# Side-chain replacements in a minibinder against BlaI

An arginine projects from a loop of BlaI, a transcriptional regulator from Microbacteriaceae, at a site that also takes in helix and strand residues. This series varied a 94-residue minibinder directed at that surface.

Target sequence: MSIGRQRPRGELEAAIMDALWDADDPLTAKDVVARIPDPRPALTTVLTVLERLGQKGLVTRSDEARALTFAPARSRTDHAASLMSGALAATKDREAALLRFAGTLDGDDLTALRRALGGGDRA

Starting binder: SEAAVEKLADTIKSYYFAVLDNVKAGEVSVEDSDDAVSDILPDVSEEDKEEARELFKKALREGAEEELAGNENGGEEIFNKYRGEFKEIIRRNQ

Predicted structure:
């Protein structure tokens, strides 16, 4: 078994975001490291990635009382919605893209989408 | 702009404190600590990034020594001693 290969950057970013979303409160970089599965990244690597995520608007930071802490800019569901909106905005034929997307949904997700589009049936 | 210089210097300070506490605890070595400062300064030349890395390590060693010797404000005092040098590095690359 090969040992010691560092996680690709995209996987580390996802792990960091998951740690932030799973927390009830803002986390220090050390707190984030502790929540990432092995192999644990270096503290300074996590700080670098957190800064980049902040530049992308995905993370906010606070440095009150000498403690540098980080939180997600949006909830997990709002983040997913933002990604979907961005993909649609980049598409020239939005109707075709939406129809193809709907065709990929399983029955549970399709039911949820239909409910949302029906205005929750006045719920 | 001078506001942008101050903002980057404050960002370096925030990273300094985040690393300083781990250096004091023996959990991060000073020699492994300097990648973050380079990544904060993407528009800075490689020569000036190396200068900033060496300055950052120097501040960490001195700040950690002061705080471990009982000076609770030592980390801040040491960073403030070097803040002007960080700002000059940033200005040179504006």

The structures were predicted, and every change in binding was computed from them rather than measured.

At the start, the binder's Phe17, Asp21 and Glu67 surrounded that arginine, BlaI's Arg66, while the binder's Tyr15 lay against target Leu47, Glu51 and Leu68. Each variant was made from the incumbent, the best design so far, and its replacements were kept only if it ranked higher.

## D35S and E67R

Following D35S and E67R, the binder was predicted to bind far more weakly. Its Asp35 had only grazed target Thr48, but Glu67, on helix 3, had formed a salt bridge with target Arg66. The variant could not be placed reliably, so repulsion between the arginines was only an inference.

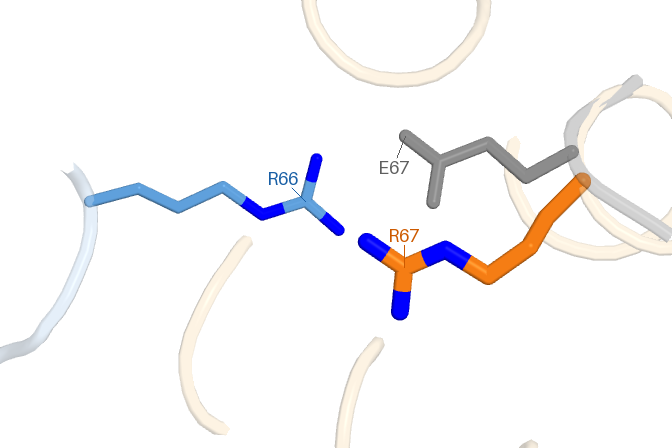
E67R overlaid on the earlier pose near target Arg66, with the old side chain gray, the new one orange and the target's residues blue. These views use one predicted model apiece and draw its polar contacts as dashes; only those that persist from model to model count as bonds in the text.

## Y15L and L20E

Y15L with L20E was likely a large setback. No dependable complex emerged. Leucine could not reproduce the hydrogen bond from binder Tyr15 to target Glu51 and would cover less surface, though the new glutamate near target Arg66 may also have mattered.

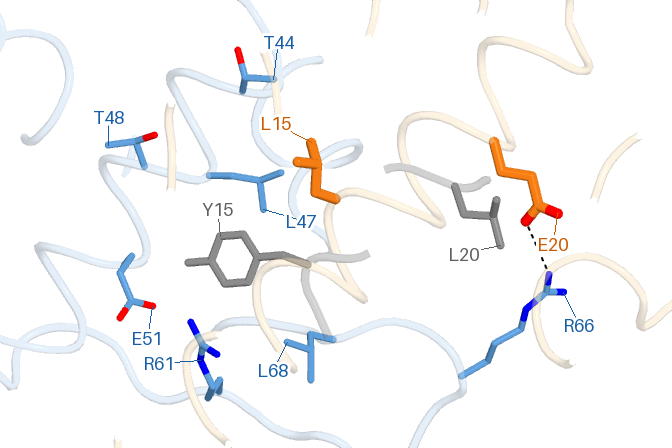
Y15L and L20E with target Leu47, Glu51, Arg66 and Leu68.

## D39R and G63A

With D39R and G63A, the binder was expected to bind less strongly. Its Asp39, on helix 2, had brushed target Thr48, and Gly63, on helix 3, had no stable partner. The variant's position was uncertain, and these contacts did not explain the loss.

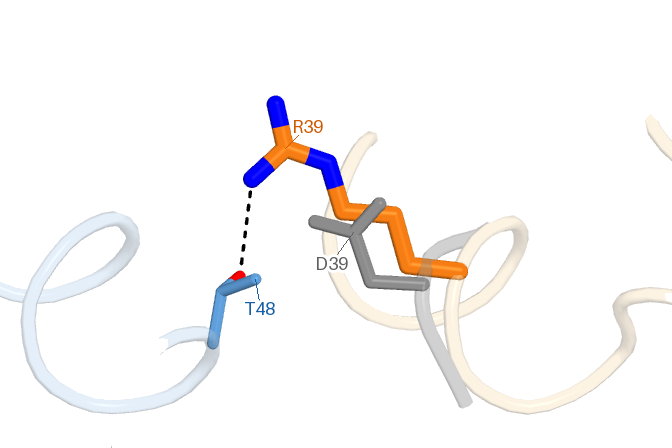
D39R beside target Thr48.

## L20D, E27D, V28F and D39T

The L20D, E27D, V28F and D39T variant engaged BlaI far less strongly in the model than the incumbent did. In the binder's loop, Glu27 had paired with target Lys30 and Val28 had rested on target Leu43. A shorter acid or bulkier ring may have fitted poorly, but with no trustworthy pose I could blame no single replacement.

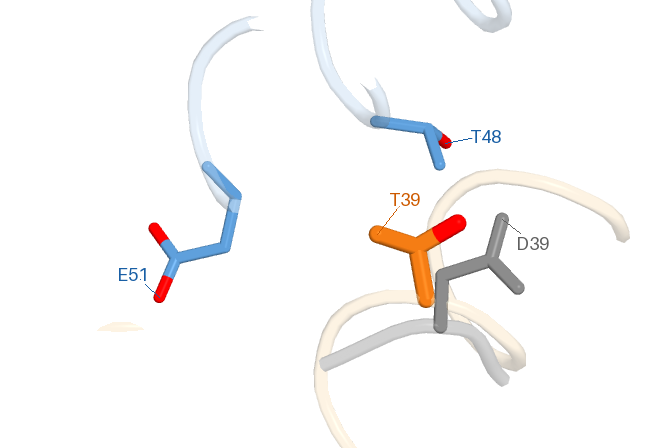
D39T overlaid on the earlier pose, near target Thr48 and Glu51.

## T11A and A18F

After T11A and A18F, predicted binding fell sharply. The binder's placement became unclear. Alanine lacked the hydroxyl through which its Thr11 had bonded to target Arg61, and phenylalanine may have been too large where its Ala18 had met target Leu47.

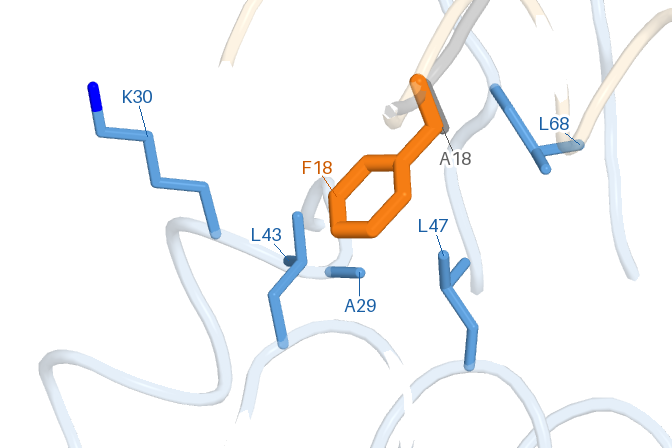
A18F superposed on the earlier pose, among target Leu43, Leu47 and Leu68.

## Y15K, A18V, V19E and E67T

Together, Y15K, A18V, V19E and E67T were likely a major step back. They put charges on helix 1 near hydrophobic target Leu47 and removed an acidic partner of target Arg66. Either could have hurt, but there was no reliable structure to check.

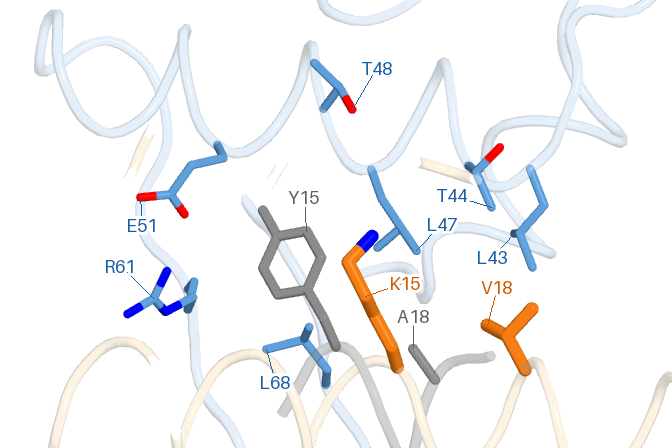
Y15K and A18V on the earlier pose, with target Leu47, Glu51 and Leu68.

## T11E and D39Y

Given T11E and D39Y, the binder was expected to hold BlaI less tightly. Glutamate might have turned binder Thr11's hydrogen bond to target Arg61 into a salt bridge, but target Glu51 was also close and may have repelled it. The pose was unresolved, as was the tyrosine's role.

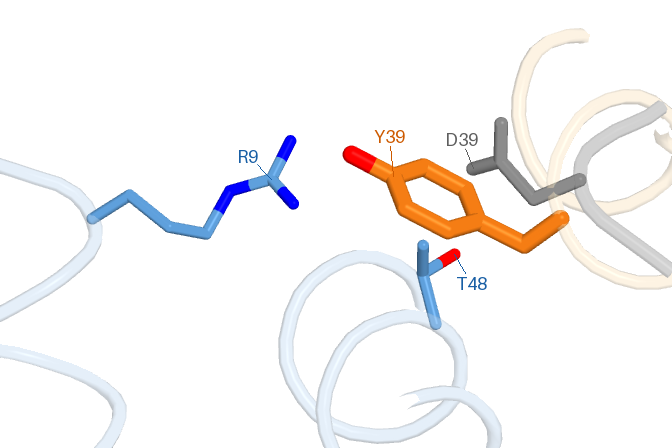
D39Y on the earlier pose, with target Arg9 and Thr48.

## E27L and D32E

The E27L and D32E variant had far weaker computed binding than the incumbent. Leucine could not keep the salt bridge to target Lys30, while binder Asp32 had only skimmed target Thr44. Without a settled pose, the size of the loss remained unexplained.

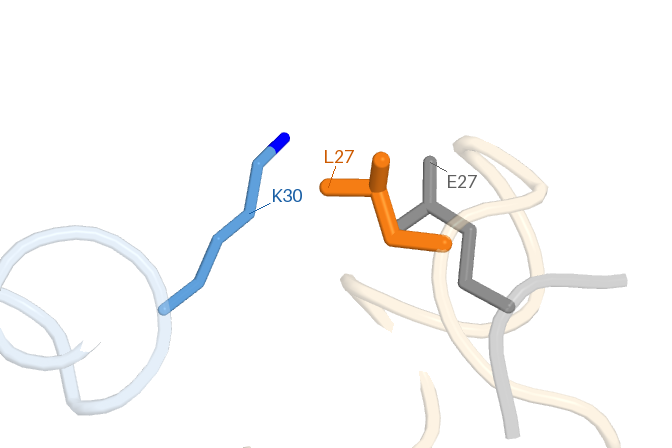
E27L beside target Lys30.

## N22A and D39T

Following N22A and D39T, the binder was predicted to bind far more strongly. Its Ala22 kept little of the asparagine's contact with target Leu43. Where Asp39 had hardly reached BlaI, Thr39 lay against target Glu51 and Arg52 and made a backbone hydrogen bond to target Gln55. Removing a negative charge near Glu51 plausibly let helix 2 settle, although D39T was never tested alone and had appeared in an earlier losing variant. Both replacements were carried forward.

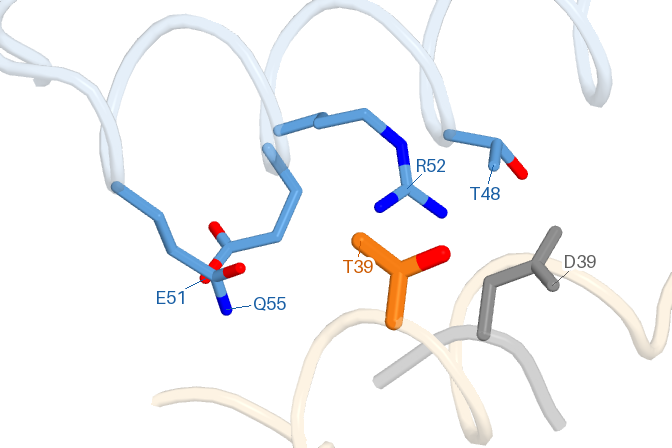
D39T with target Thr48, Glu51, Arg52 and Gln55.

## E27Q and A36H

E27Q with A36H was likely a severe setback. Glutamine removed the charge facing target Lys30. Binder Ala36 had been near enough for a backbone hydrogen bond to target Thr48, so a rigid, polar ring may have fitted badly there. No convincing complex was obtained.

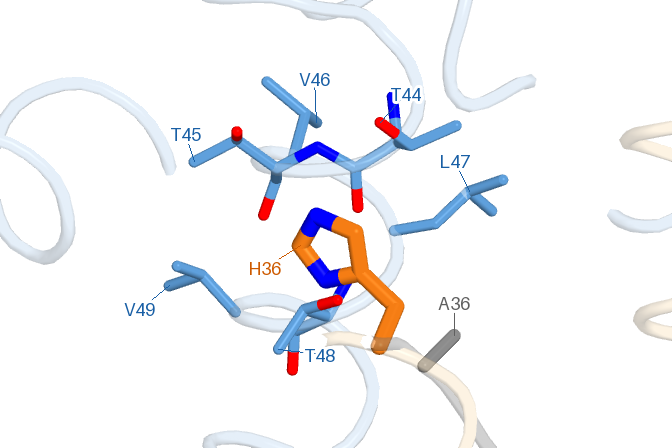
A36H overlaid on the earlier pose, along target Thr44 to Val49.

## T11R and A18P

With T11R and A18P, the binder was expected to bind more strongly. Its Arg11 traded the hydrogen bond to target Arg61 for a salt bridge with target Glu51, still lying against Arg61 despite their like charges. Its Pro18 kept the contact with target Leu47.

Elsewhere, binder Ser14 switched its hydrogen bond from target Asp63 to Arg61, binder Asp32 settled against target Thr44, and the binder's loop let go of target Lys30 and Leu43. The new salt bridge was a plausible contributor, though not isolated. This variant became the incumbent.

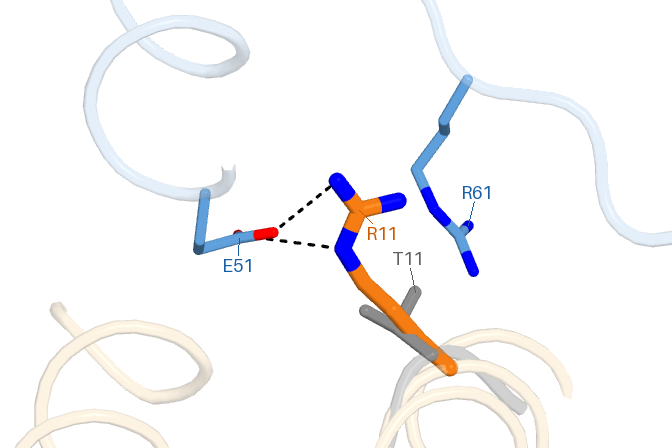
T11R with target Glu51 and Arg61.

## S33A and E67A

The S33A and E67A variant engaged BlaI less strongly in the model than the incumbent did. Binder position 33 remained marginal to target Thr44, but Ala67 lost the salt bridge to target Arg66. Binder Asp32 also left Thr44, and a new hydrogen bond from binder Asp34 to target Thr45 apparently did not compensate.

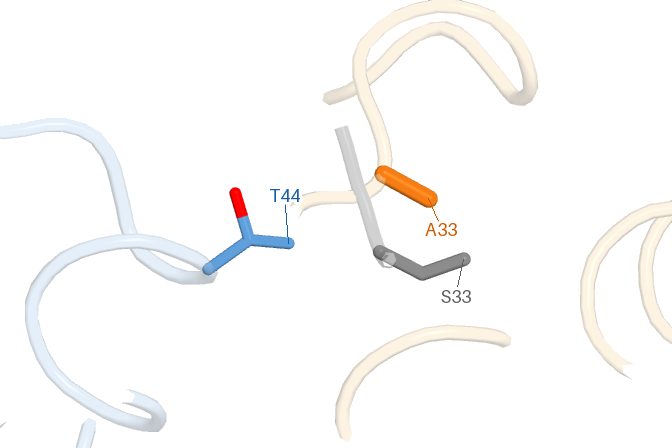
S33A beside target Thr44.

## R11D, Y15R, D32Y and S33A

After R11D, Y15R, D32Y and S33A, predicted binding was far weaker. The binder had no well-defined placement. An acid facing target Glu51, an arginine in place of the ring on target Leu47, and extra bulk at target Thr44 were all possible causes.

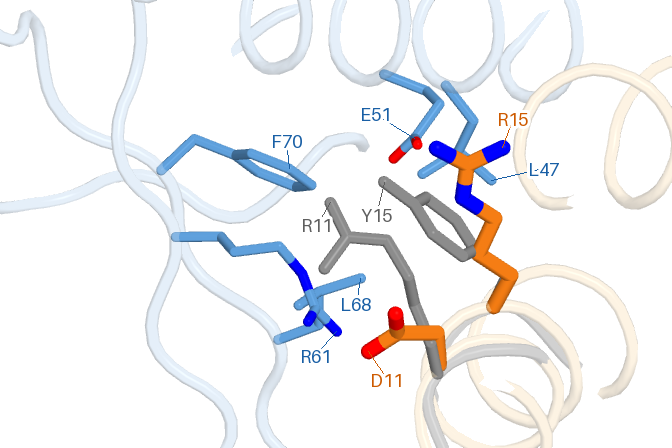
Y15R and R11D on the earlier pose, with target Leu47, Glu51 and Arg61.

## S14A and E67D

S14A with E67D was likely a wash. Binder Ala14 still touched target Leu68 but lost the serine's contacts with target Arg61 and Asp63, and the shorter Asp67 no longer held target Arg66. Those interactions seemed dispensable here, which cautioned against blaming earlier losses on position 67 alone. The incumbent stayed.

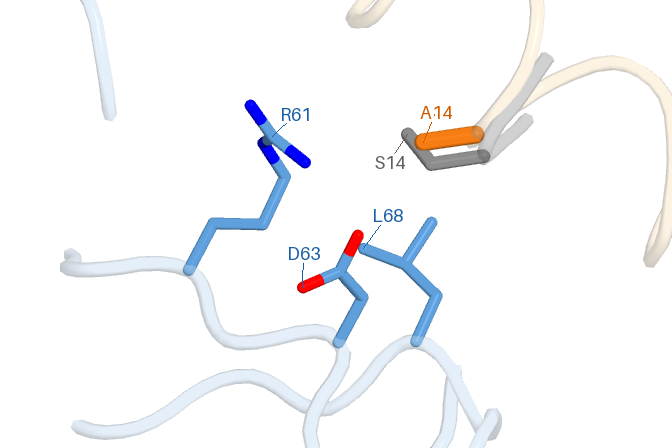
S14A with target Arg61, Asp63 and Leu68.

## Y15V, F17Y, L20K and I40T

Carrying Y15V, F17Y, L20K and I40T, the binder was expected to bind far less strongly. Valine lacked Tyr15's reach and hydroxyl, lysine brought positive charge near target Arg66, and threonine replaced an isoleucine resting on target Glu51. The pose was too uncertain to separate these effects from that of F17Y.

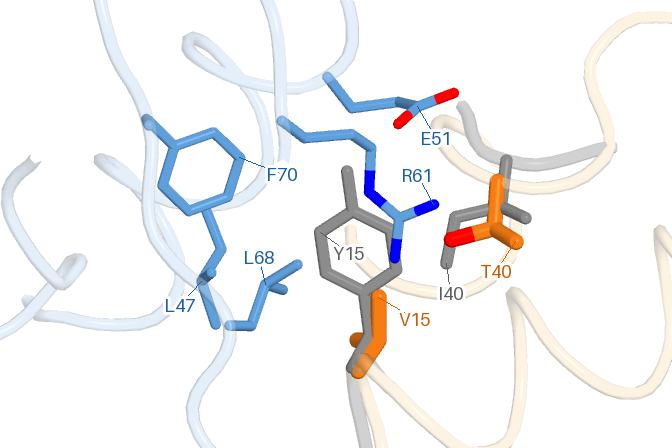
Y15V and I40T on the earlier pose, with target Leu47, Glu51, Leu68 and Phe70.

## F17Q and D32S

The F17Q and D32S variant fell far below the incumbent in computed binding. Binder Gln17 made no lasting contact where the ring had lain against target Arg66. Binder Ser32 lost both the packing and the backbone hydrogen bond at target Thr44, and Ser14 slipped off target Asp63. Loosening both helices probably accounted for the drop.

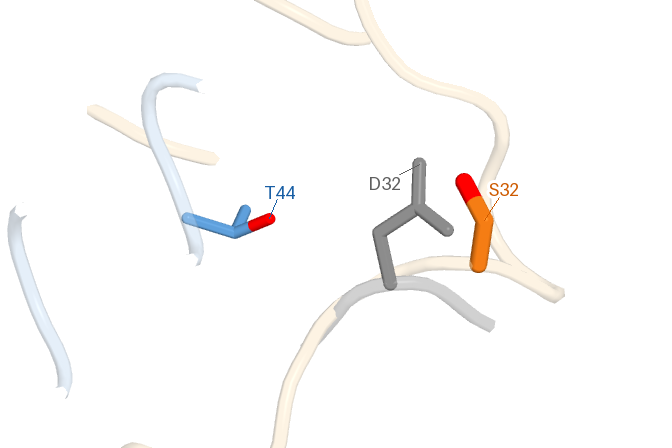
D32S beside target Thr44.

## R11K, S14A, Y16F and A36L

Following R11K, S14A, Y16F and A36L, the binder was predicted to bind more strongly. Its Lys11 preserved the salt bridge to target Glu51, its Ala14 touched target Asp63 but gave up Arg61 and Leu68, and its position 16 stayed out of contact. Binder Leu36 reached target Leu47 while retaining the backbone hydrogen bond to Thr48. Binder Tyr15 gained contact with target Arg61, and binder Ile40 left Glu51. Better burial of Leu47 was an attractive but unisolated explanation. All four replacements were kept.

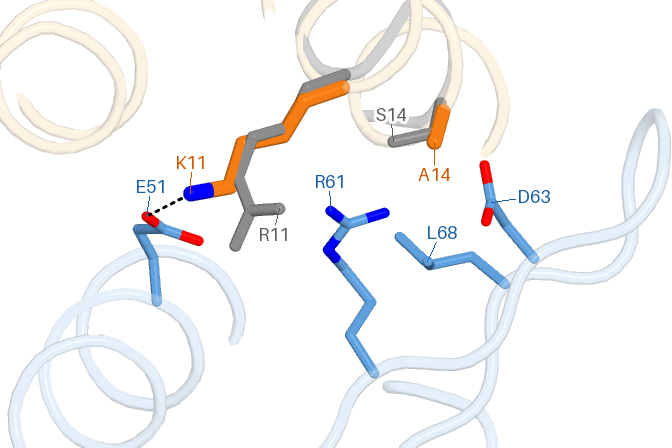
R11K and S14A with target Glu51, Arg61, Asp63 and Leu68.

## What BlaI wants from a binder

That last variant was the best overall, with predicted binding far stronger than the start's. It carried T11K, S14A, Y16F, A18P, N22A, A36L and D39T.

Final binder: SEAAVEKLADKIKAYFFPVLDAVKAGEVSVEDSDDLVSTILPDVSEEDKEEARELFKKALREGAEEELAGNENGGEEIFNKYRGEFKEIIRRNQ

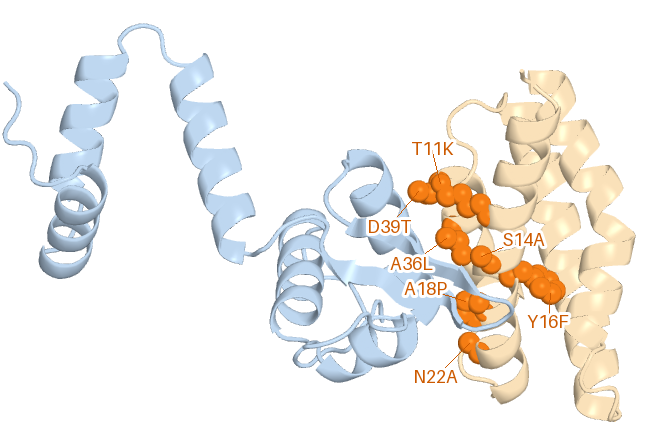
The final complex, with BlaI pale blue, the binder pale orange and side chains that differ from the start as orange spheres.

On binder helix 1, the predictions favored Tyr15 across target Leu47, Glu51, Arg61, Leu68 and Phe70, a positive residue at 11 for Glu51, and a compact one at 18 against Leu47. Target Arg66 was matched by the binder's aromatic Phe17 and acidic Asp21, with either acid tolerated at 67. On helix 2, they favored Asp32 at target Thr44, an aliphatic residue at 36 for Leu47, and small, neutral Thr39 beside Glu51.

They disfavored variants that replaced binder Tyr15, Phe17 or Asp32, put an acid at 11, removed the acid at 27 or 67, or placed large side chains at 18 or 39. Because replacements always came in groups, each of these preferences remained an inference.